# Side-chain swaps in a minibinder against a Pseudomonadota toxin

The starting design was a 91-residue minibinder modelled against a toxin from Pseudomonadota. All structures and binding effects described here were computed and would need experiments to confirm them.

Target sequence: MGEFHLTPAALHDLENIWHYTAQQWGVAQAERYLEALNASFEDLAHAPLLAPACDDIRPGYRRHVVERHAVYYRVEVVTVIVVRVLHERMDTPRHL

Starting binder: DKKDIAIELFRQFISDFMNGGDDDDDDYYYSPKSLKILRDLLKLLDLLEEVKEKGLSPEVQRKIIKKYIEKFSGYDEYLVKNAEKILKVLD

A model of the two together, with the target as the first chain:
């Protein structure tokens, strides 16, 4: 059984995603979208090596795409630490 | 007015929740439970703002907040206490 944790930066990324999504498409869509992100964090917690490493961006990080966002995380022993959740169009190496 | 104050108190509560309620902790990780709580709080805030935009009464806001107090029961008494403070502002 694995678990995930979020950095403050990742949590703030999720708050911003909520506000943007709710403003553009409504609260129901924002709820669905964060549910998808939450489910992906649980999937990563159960299989931490599921997503490819992105050492060329940041050593020790892995990158998993969900919908239109990239989830950047690292693995501490058996715990997934979600570090950032950034829009995939941001060309993430330049915005981390 | 009382509904603007209630929404602002809710915004402050979310801000405190995301910062651990104290600014002396720089390296803090949030649990899956914390994410679930954040999602519920954001939904409640946006529903309260929608009620405000439509000009609906503090009575409707009280009903929404009471519904979420019931949802928070069994999760965290801190969340319940803060929701009850906001109910008091609405009379």
């Amino acid at each position: 059984m694995g678990e995930f944790h979020l950095t403050p930066a990742a949590l703030h990324d999720l708050e911003n995603i909520w506000h943007y999504t709710a403003q553009q498409w409504g609260v129901a869509q924002a709820e669905r979208y964060l549910e998808a992100l939450n489910a992906s964090f649980e999937d990563l917690a159960h299989a931490p090596l599921l997503a490819p490493a992105c050492d060329d961006i940041r050593p020790g990080y892995r990158r998993h795409v969900v919908e239109r966002h990239a989830v950047y995380y690292r693995v501490e022993v058996v715990t997934v630490i979600v570090v950032r959740v950034l829009h995939e169009r941001m060309d993430t190496p330049r915005h981390l | 007015d009382k509904k603007d104050i209630a929404i602002e108190l809710f915004r402050q509560f979310i801000s405190d929740f995301m910062n651990g309620g104290d600014d002396d902790d720089d390296d803090y990780y949030y649990s899956p439970k914390s994410l679930k709580i954040l999602r519920d709080l954001l939904k409640l805030l946006d529903l309260l703002e929608e009620v405000k935009e439509k000009g609906l009464s503090p009575e409707v806001q009280r009903k929404i907040i009471k519904k979420y107090i019931e949802k928070f029961s069994g999760y965290d008494e801190y969340l319940v206490k803060n929701a009850e403070k906001i109910l008091k502002v609405l009379d």

The binder's second helix lay along the target's helices, with its Leu35, Leu38 and Leu42 facing largely nonpolar side chains. The preceding loop, carrying Tyr29 and Tyr30, ran beside the target's N-terminal strand, and Met18 reached in from the first helix. Each candidate was built from and compared with the incumbent, the best design up to that point. Swaps always refer to binder positions.

## P32T

Binder Pro32, early in the second helix, touched target Phe4. When P32T was introduced, predicted binding was essentially unchanged, and the starting design remained the incumbent. Threonine kept the Phe4 contact, which may have sufficed in this background.

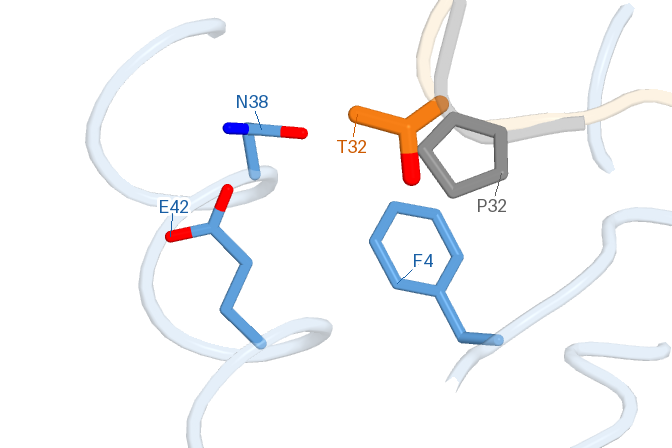
P32T near target Phe4, Asn38 and Glu42, with the old side chain gray, the new one orange and target residues blue. The close-ups each come from a single predicted structure, whose polar contacts are dashed; only those that persist from model to model count as bonds in the text.

## Y29V/Y30F

Binder Tyr29 touched target His5, Thr7 and Ile81 and hydrogen-bonded to Arg74 and Glu76. Binder Tyr30 made a backbone hydrogen bond with target Leu6 and lay against Leu6, Pro8 and Leu11. According to the model, Y29V/Y30F likely had little effect on binding, and it was not kept.

Phe30 preserved all of the tyrosine's contacts. Val29 lost the hydrogen bonds but touched target His5, Leu6 and Ile81, suggesting that nonpolar contact could sustain this loop.

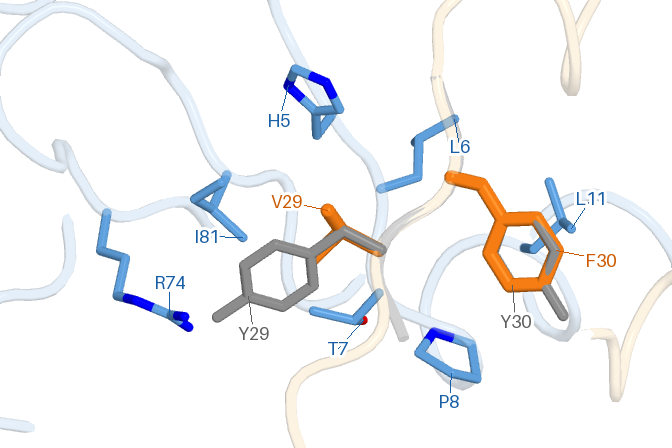
Y29V/Y30F with target His5, Leu6, Thr7, Pro8, Leu11, Arg74 and Ile81.

## M18Q

Binder Met18 rested against target Leu11, His12 and Glu15. The M18Q variant's affinity was estimated to be higher, and it became the incumbent. Gln18 gave up the Leu11 contact, kept the other two and hydrogen-bonded to Glu15. Glutamine has roughly methionine's reach but can donate hydrogen bonds, which probably suited the neighbouring carboxylate.

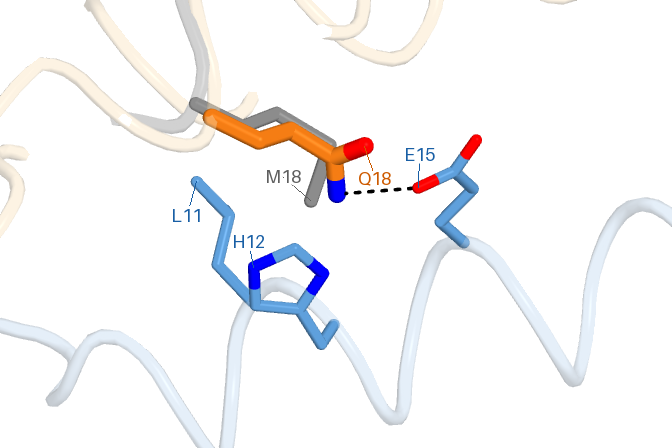
M18Q with target Leu11, His12 and Glu15.

## P32F

This swap put an aromatic side chain where binder Pro32 met target Phe4. In silico, it looked like a large downgrade. Phe32 touched target Phe4 and Leu6 and made a backbone hydrogen bond with Phe4. However, binder Gln18 lost its hydrogen bond to target Glu15, and binder Tyr29 lost its bond to Glu76. The bulky ring may have shifted the binder at the expense of contacts elsewhere.

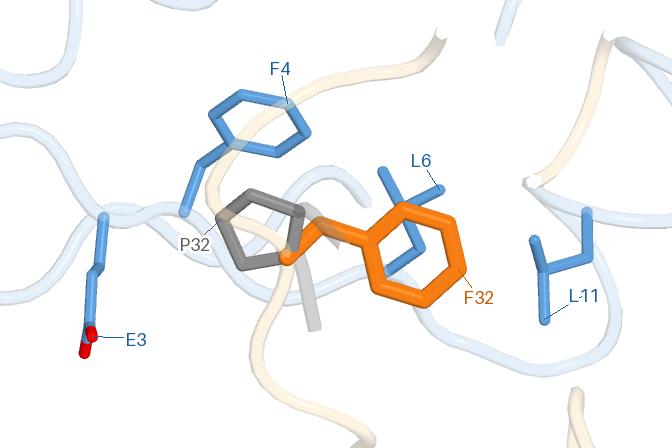
P32F with target Glu3, Phe4, Leu6 and Leu11.

## K54E

Binder Lys54, farther along the second helix, had no consistent contact with the target. Engineered into the incumbent, K54E sharply loosened predicted binding. Glu54 made no lasting contact either, while binder Arg39 lost its salt bridge to target Glu35 and hydrogen bond to Asn38. No direct contact explained this, although added negative charge could be unwelcome near a target face bearing several glutamates.

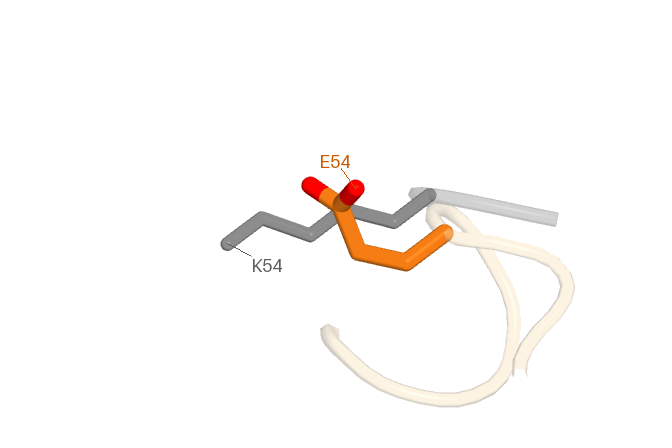
K54E, with the old binder laid onto the new pose and no target residue close enough to draw.

## R39M

Binder Arg39 lay against target Leu34 and Glu35, formed a salt bridge with Glu35 and hydrogen-bonded to Asn38. The verdict for R39M was likely worse binding. Methionine retained the contact with Leu34 and Glu35 but neither polar interaction, implying that arginine's charged tip contributed beyond its long stem.

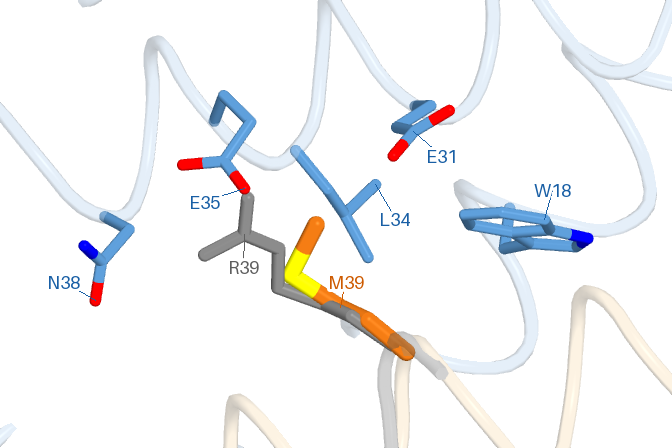
R39M with target Trp18, Glu31, Leu34, Glu35 and Asn38.

## Y29T/P32T

Binder Tyr29 touched target His5, Leu6, Thr7 and Ile81 and hydrogen-bonded to Arg74 and Glu76, while binder Pro32 met Phe4. When both became threonine, predicted binding was greatly weakened, and the model could not place the binder reliably. Thr29 may have been too polar where valine had been tolerated. P32T had been neutral only before M18Q was adopted, however, so either swap could have contributed.

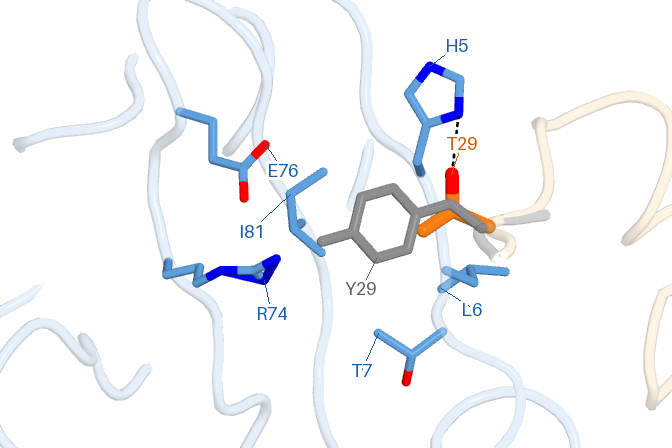
Y29T with target His5, Leu6, Thr7, Arg74, Glu76 and Ile81.

## L38Y

Binder Leu38 made a nonpolar contact with target Leu11. The model indicated that L38Y likely diminished binding by a wide margin. Tyr38 still touched Leu11 and added a hydrogen bond to target Glu15, so the contacts did not account for the loss. The larger ring may have fitted poorly between the helices.

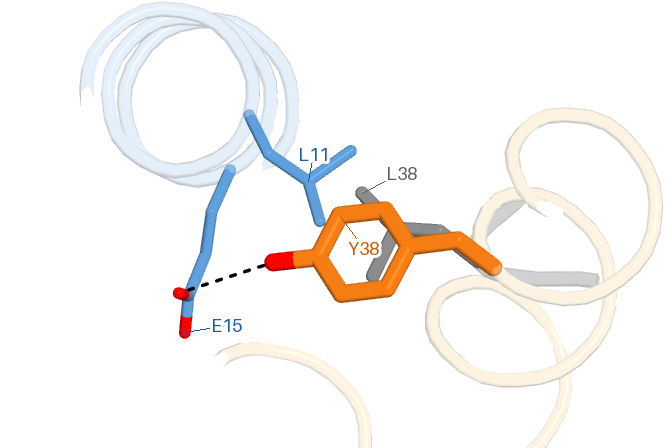
L38Y with target Leu11 and Glu15.

## P32V

Valine replaced binder Pro32 beside target Phe4. The variant's affinity was estimated to be far below the incumbent's, and no dependable binding mode emerged. Proline's rigidity may have helped set the start of the helix, although that left the earlier tolerance of the similarly shaped threonine unexplained.

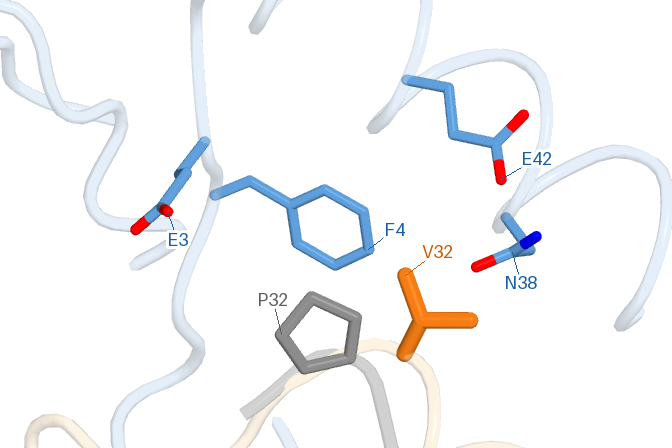
P32V with target Glu3, Phe4, Asn38 and Glu42.

## I14L

Binder Ile14, in the first helix, only grazed target Glu15. Checked computationally, I14L looked like a wash and was not retained. Leucine brushed Glu15 just as lightly, as might be expected of a conservative swap at the edge of the interface.

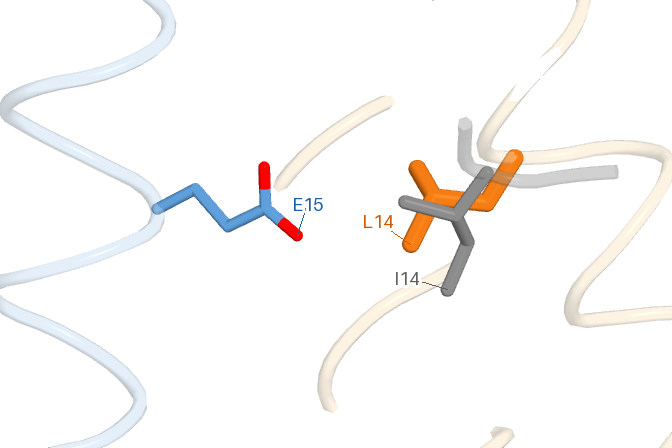
I14L with target Glu15.

## L42I

Binder Leu42 sat against target Glu15 and Trp18. Built into the incumbent, L42I drastically loosened modelled binding and left the binder's placement uncertain. Isoleucine is equally hydrophobic but branches nearer the backbone, so shape probably mattered against the tryptophan.

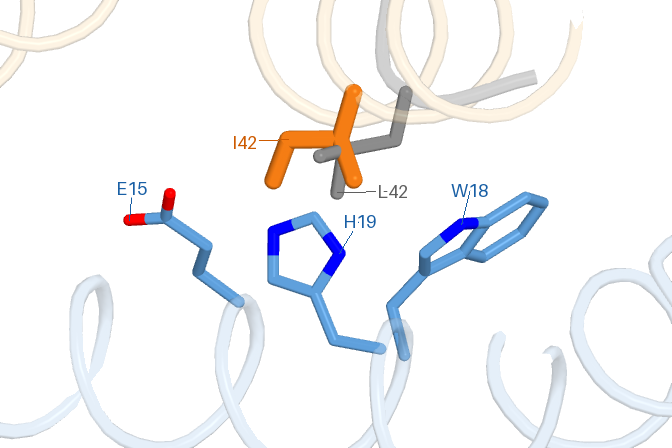
L42I with target Glu15, Trp18 and His19.

## L42Y

Tyrosine took the place of binder Leu42, next to target Glu15 and Trp18. In short, the prediction was much worse binding, without a well-defined complex. An aromatic ring can stack with tryptophan, but this one was perhaps too large for the space leucine filled.

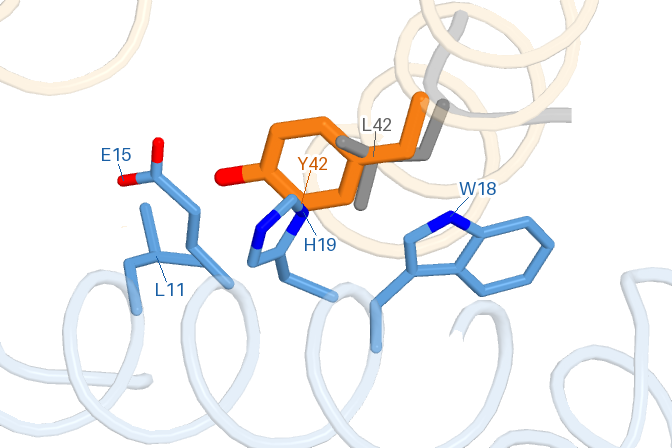
L42Y with target Leu11, Glu15, Trp18 and His19.

## L42H

Histidine brought a smaller, more polar ring to the site where binder Leu42 met target Glu15 and Trp18. When it was introduced, computed binding was severely weakened, and the model settled on no trustworthy arrangement. The result was consistent with a need for both leucine's shape and its nonpolar character.

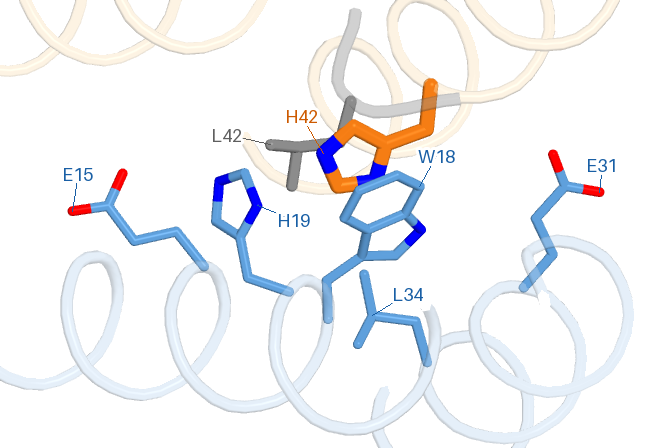
L42H with target Glu15, Trp18, His19, Glu31 and Leu34.

## P32D/L42H

This candidate altered binder Pro32, beside target Phe4, and binder Leu42, beside target Glu15 and Trp18. By the model's account, the pair likely reduced binding greatly, and its docking was unresolved. L42H alone had done the same, so Asp32 offered no rescue and its own effect remained unknown.

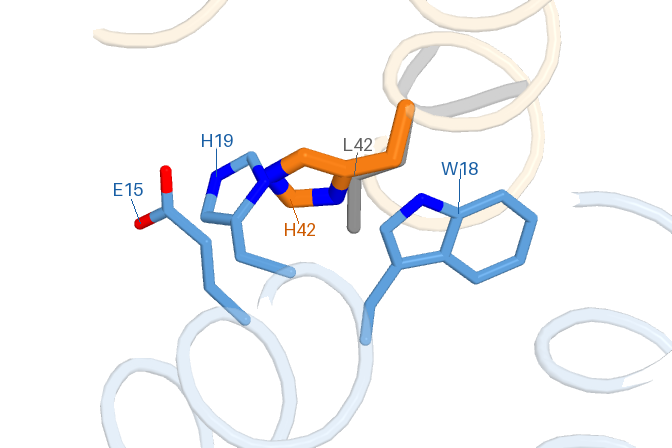
L42H with target Glu15, Trp18 and His19, with the variant laid onto the earlier design's pose.

## Y30F/D46G

Binder Tyr30 made a backbone hydrogen bond with target Leu6 and touched Pro8 and Leu11. Binder Asp46 hydrogen-bonded to target Trp18 and touched Val27. The Y30F/D46G variant's affinity was estimated to be higher, and it became the incumbent, with M18Q retained.

Phe30 kept the tyrosine's contacts, whereas Gly46 only skimmed target Trp18 and Val27. Binder Leu47 now reached target Val27, and binder Gln18 reached Leu11. Binder Arg39 moved its salt bridge from target Glu35 to Glu31, which binder Lys43 no longer bridged. Removing the aspartate may have let the helix settle closer and eased repulsion from the acidic face. Neither swap was tested alone, so the credit could not be divided.

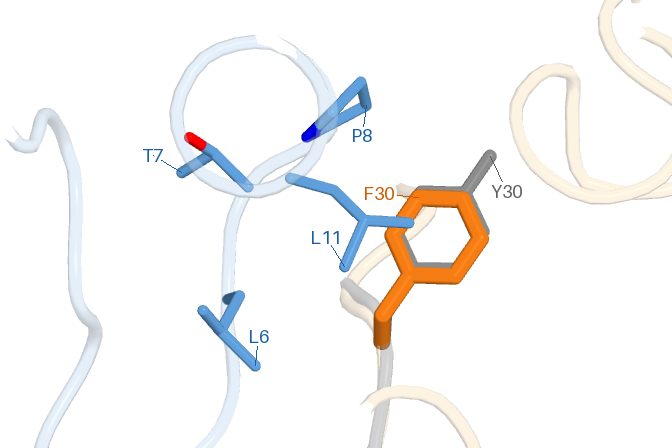
Y30F with target Leu6, Thr7, Pro8 and Leu11.

## Q18L/P32A

Binder Gln18 now touched target Leu11 and Glu15, hydrogen-bonding to Glu15 and to the Leu11 backbone. Binder Pro32 touched target Glu3 and Phe4. In simulation, Q18L/P32A looked like a major downgrade, with no convincing bound position. Leucine could not make glutamine's side-chain hydrogen bonds, but the simultaneous loss of proline prevented assigning the cause.

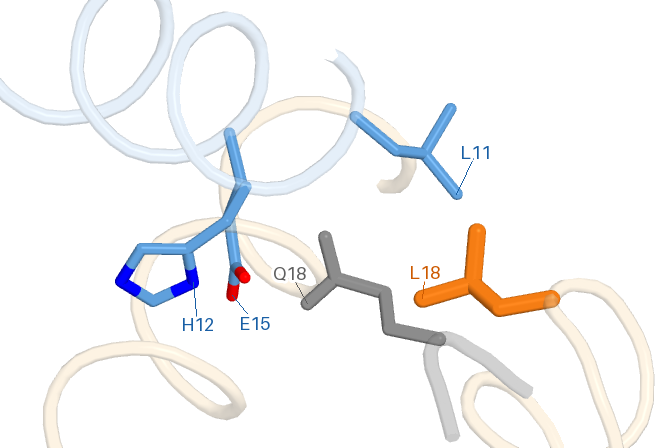
Q18L with target Leu11, His12 and Glu15, with the variant laid onto the earlier design's pose.

## Q18N/L35Q

Binder Gln18 hydrogen-bonded to target Leu11 and Glu15, and binder Leu35 nestled among target Phe4, Leu6, Leu14, Asn38 and Phe41. Engineered together, the swaps greatly loosened predicted binding, and the complex became ill defined. Asn18 may have been too short to reach its partners, and Gln35 would have put an amide into a mostly hydrophobic pocket. Either could have been responsible.

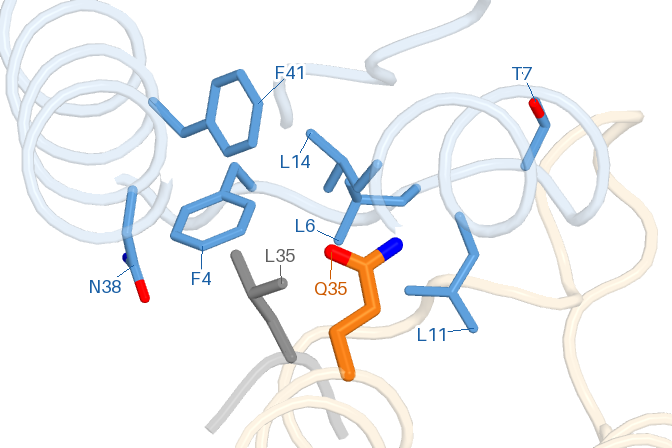
L35Q with target Phe4, Leu6, Leu11, Leu14, Asn38 and Phe41, with the variant laid onto the earlier design's pose.

## L42E/L47M

Binder Leu42 contacted target Glu15 and Trp18, and binder Leu47 contacted Val27. The summary for L42E/L47M was likely much poorer binding, with no credible docked structure. A carboxylate beside target Glu15 was a plausible cause, given the other results at position 42, but Met47 was not assessed separately.

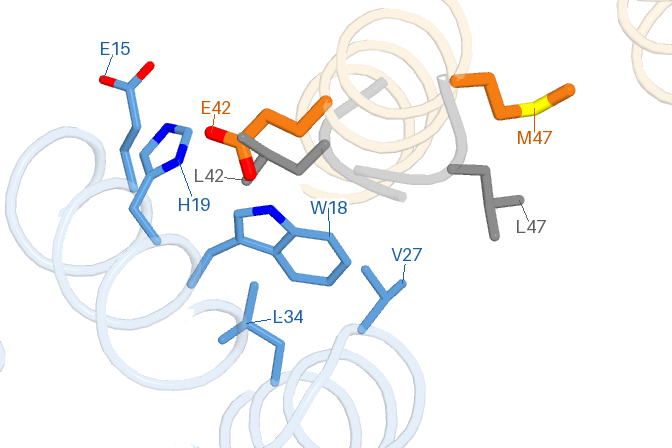
L42E/L47M with target Glu15, Trp18, His19, Val27 and Leu34.

## P32A

Alanine alone replaced binder Pro32, which touched target Glu3 and Phe4. When P32A was introduced, predicted binding was greatly weakened. Ala32 kept the Phe4 contact and added a backbone hydrogen bond to it, but no longer touched Glu3. Binder Arg39 lost its salt bridge to target Glu31, and binder Leu47 left Val27, suggesting that the helix had shifted. This swap alone could therefore have explained the Q18L/P32A result.

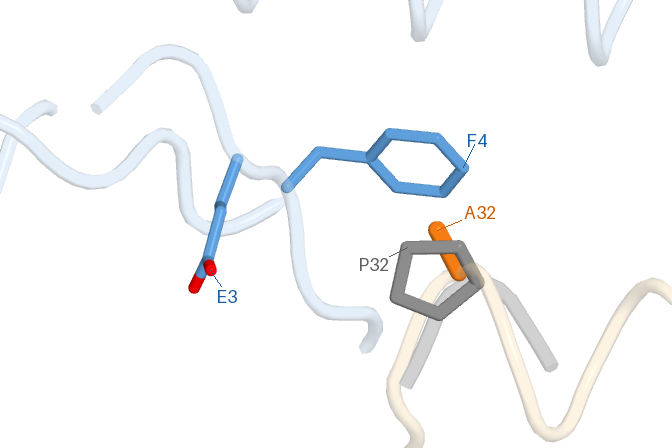
P32A with target Glu3 and Phe4.

## The best design and what the target favored

The best design carried M18Q/Y30F/D46G. It was predicted to bind far better than the starting design, and its interface was modelled with confidence.

Final binder: DKKDIAIELFRQFISDFQNGGDDDDDDYYFSPKSLKILRDLLKLLGLLEEVKEKGLSPEVQRKIIKKYIEKFSGYDEYLVKNAEKILKVLD

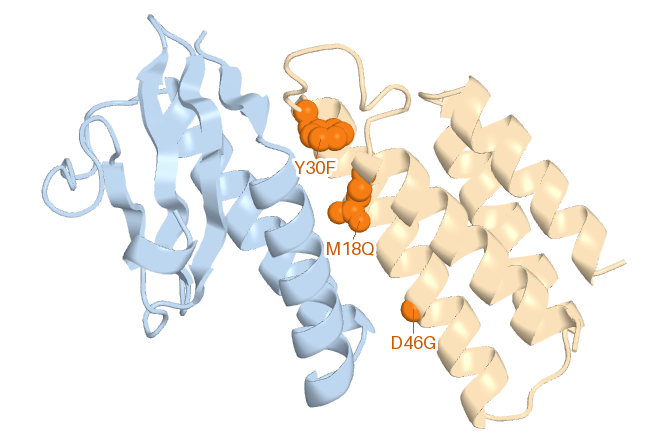
The final complex, with the target pale blue, the binder pale orange and side chains that differ from the start as orange spheres.

The predictions favored a core of binder leucines: Leu35 in the pocket around target Phe4, Leu6, Leu14 and Phe41, Leu38 against target Leu11, and Leu42 against target Trp18. In the binder's loop, they favored an aromatic residue at 30, over target Pro8 and Leu11, with its backbone bonded to Leu6. Position 29 accepted tyrosine or, alongside Phe30, valine. Proline was the safest choice at 32, where only threonine was tolerated, and only in the starting background.

Around that core, the predictions favored polar partners for the target's glutamates: binder Gln18 for target Glu15, and binder Arg39 for target Glu31 or Glu35. Glycine at 46, paired with Phe30, accompanied a new contact between binder Leu47 and target Val27. The swaps to avoid were rings or altered branching among the core leucines, polar residues in their place, loss of the charge at 39 and charge reversal at 54. An extra hydrogen bond did not by itself ensure better predicted binding.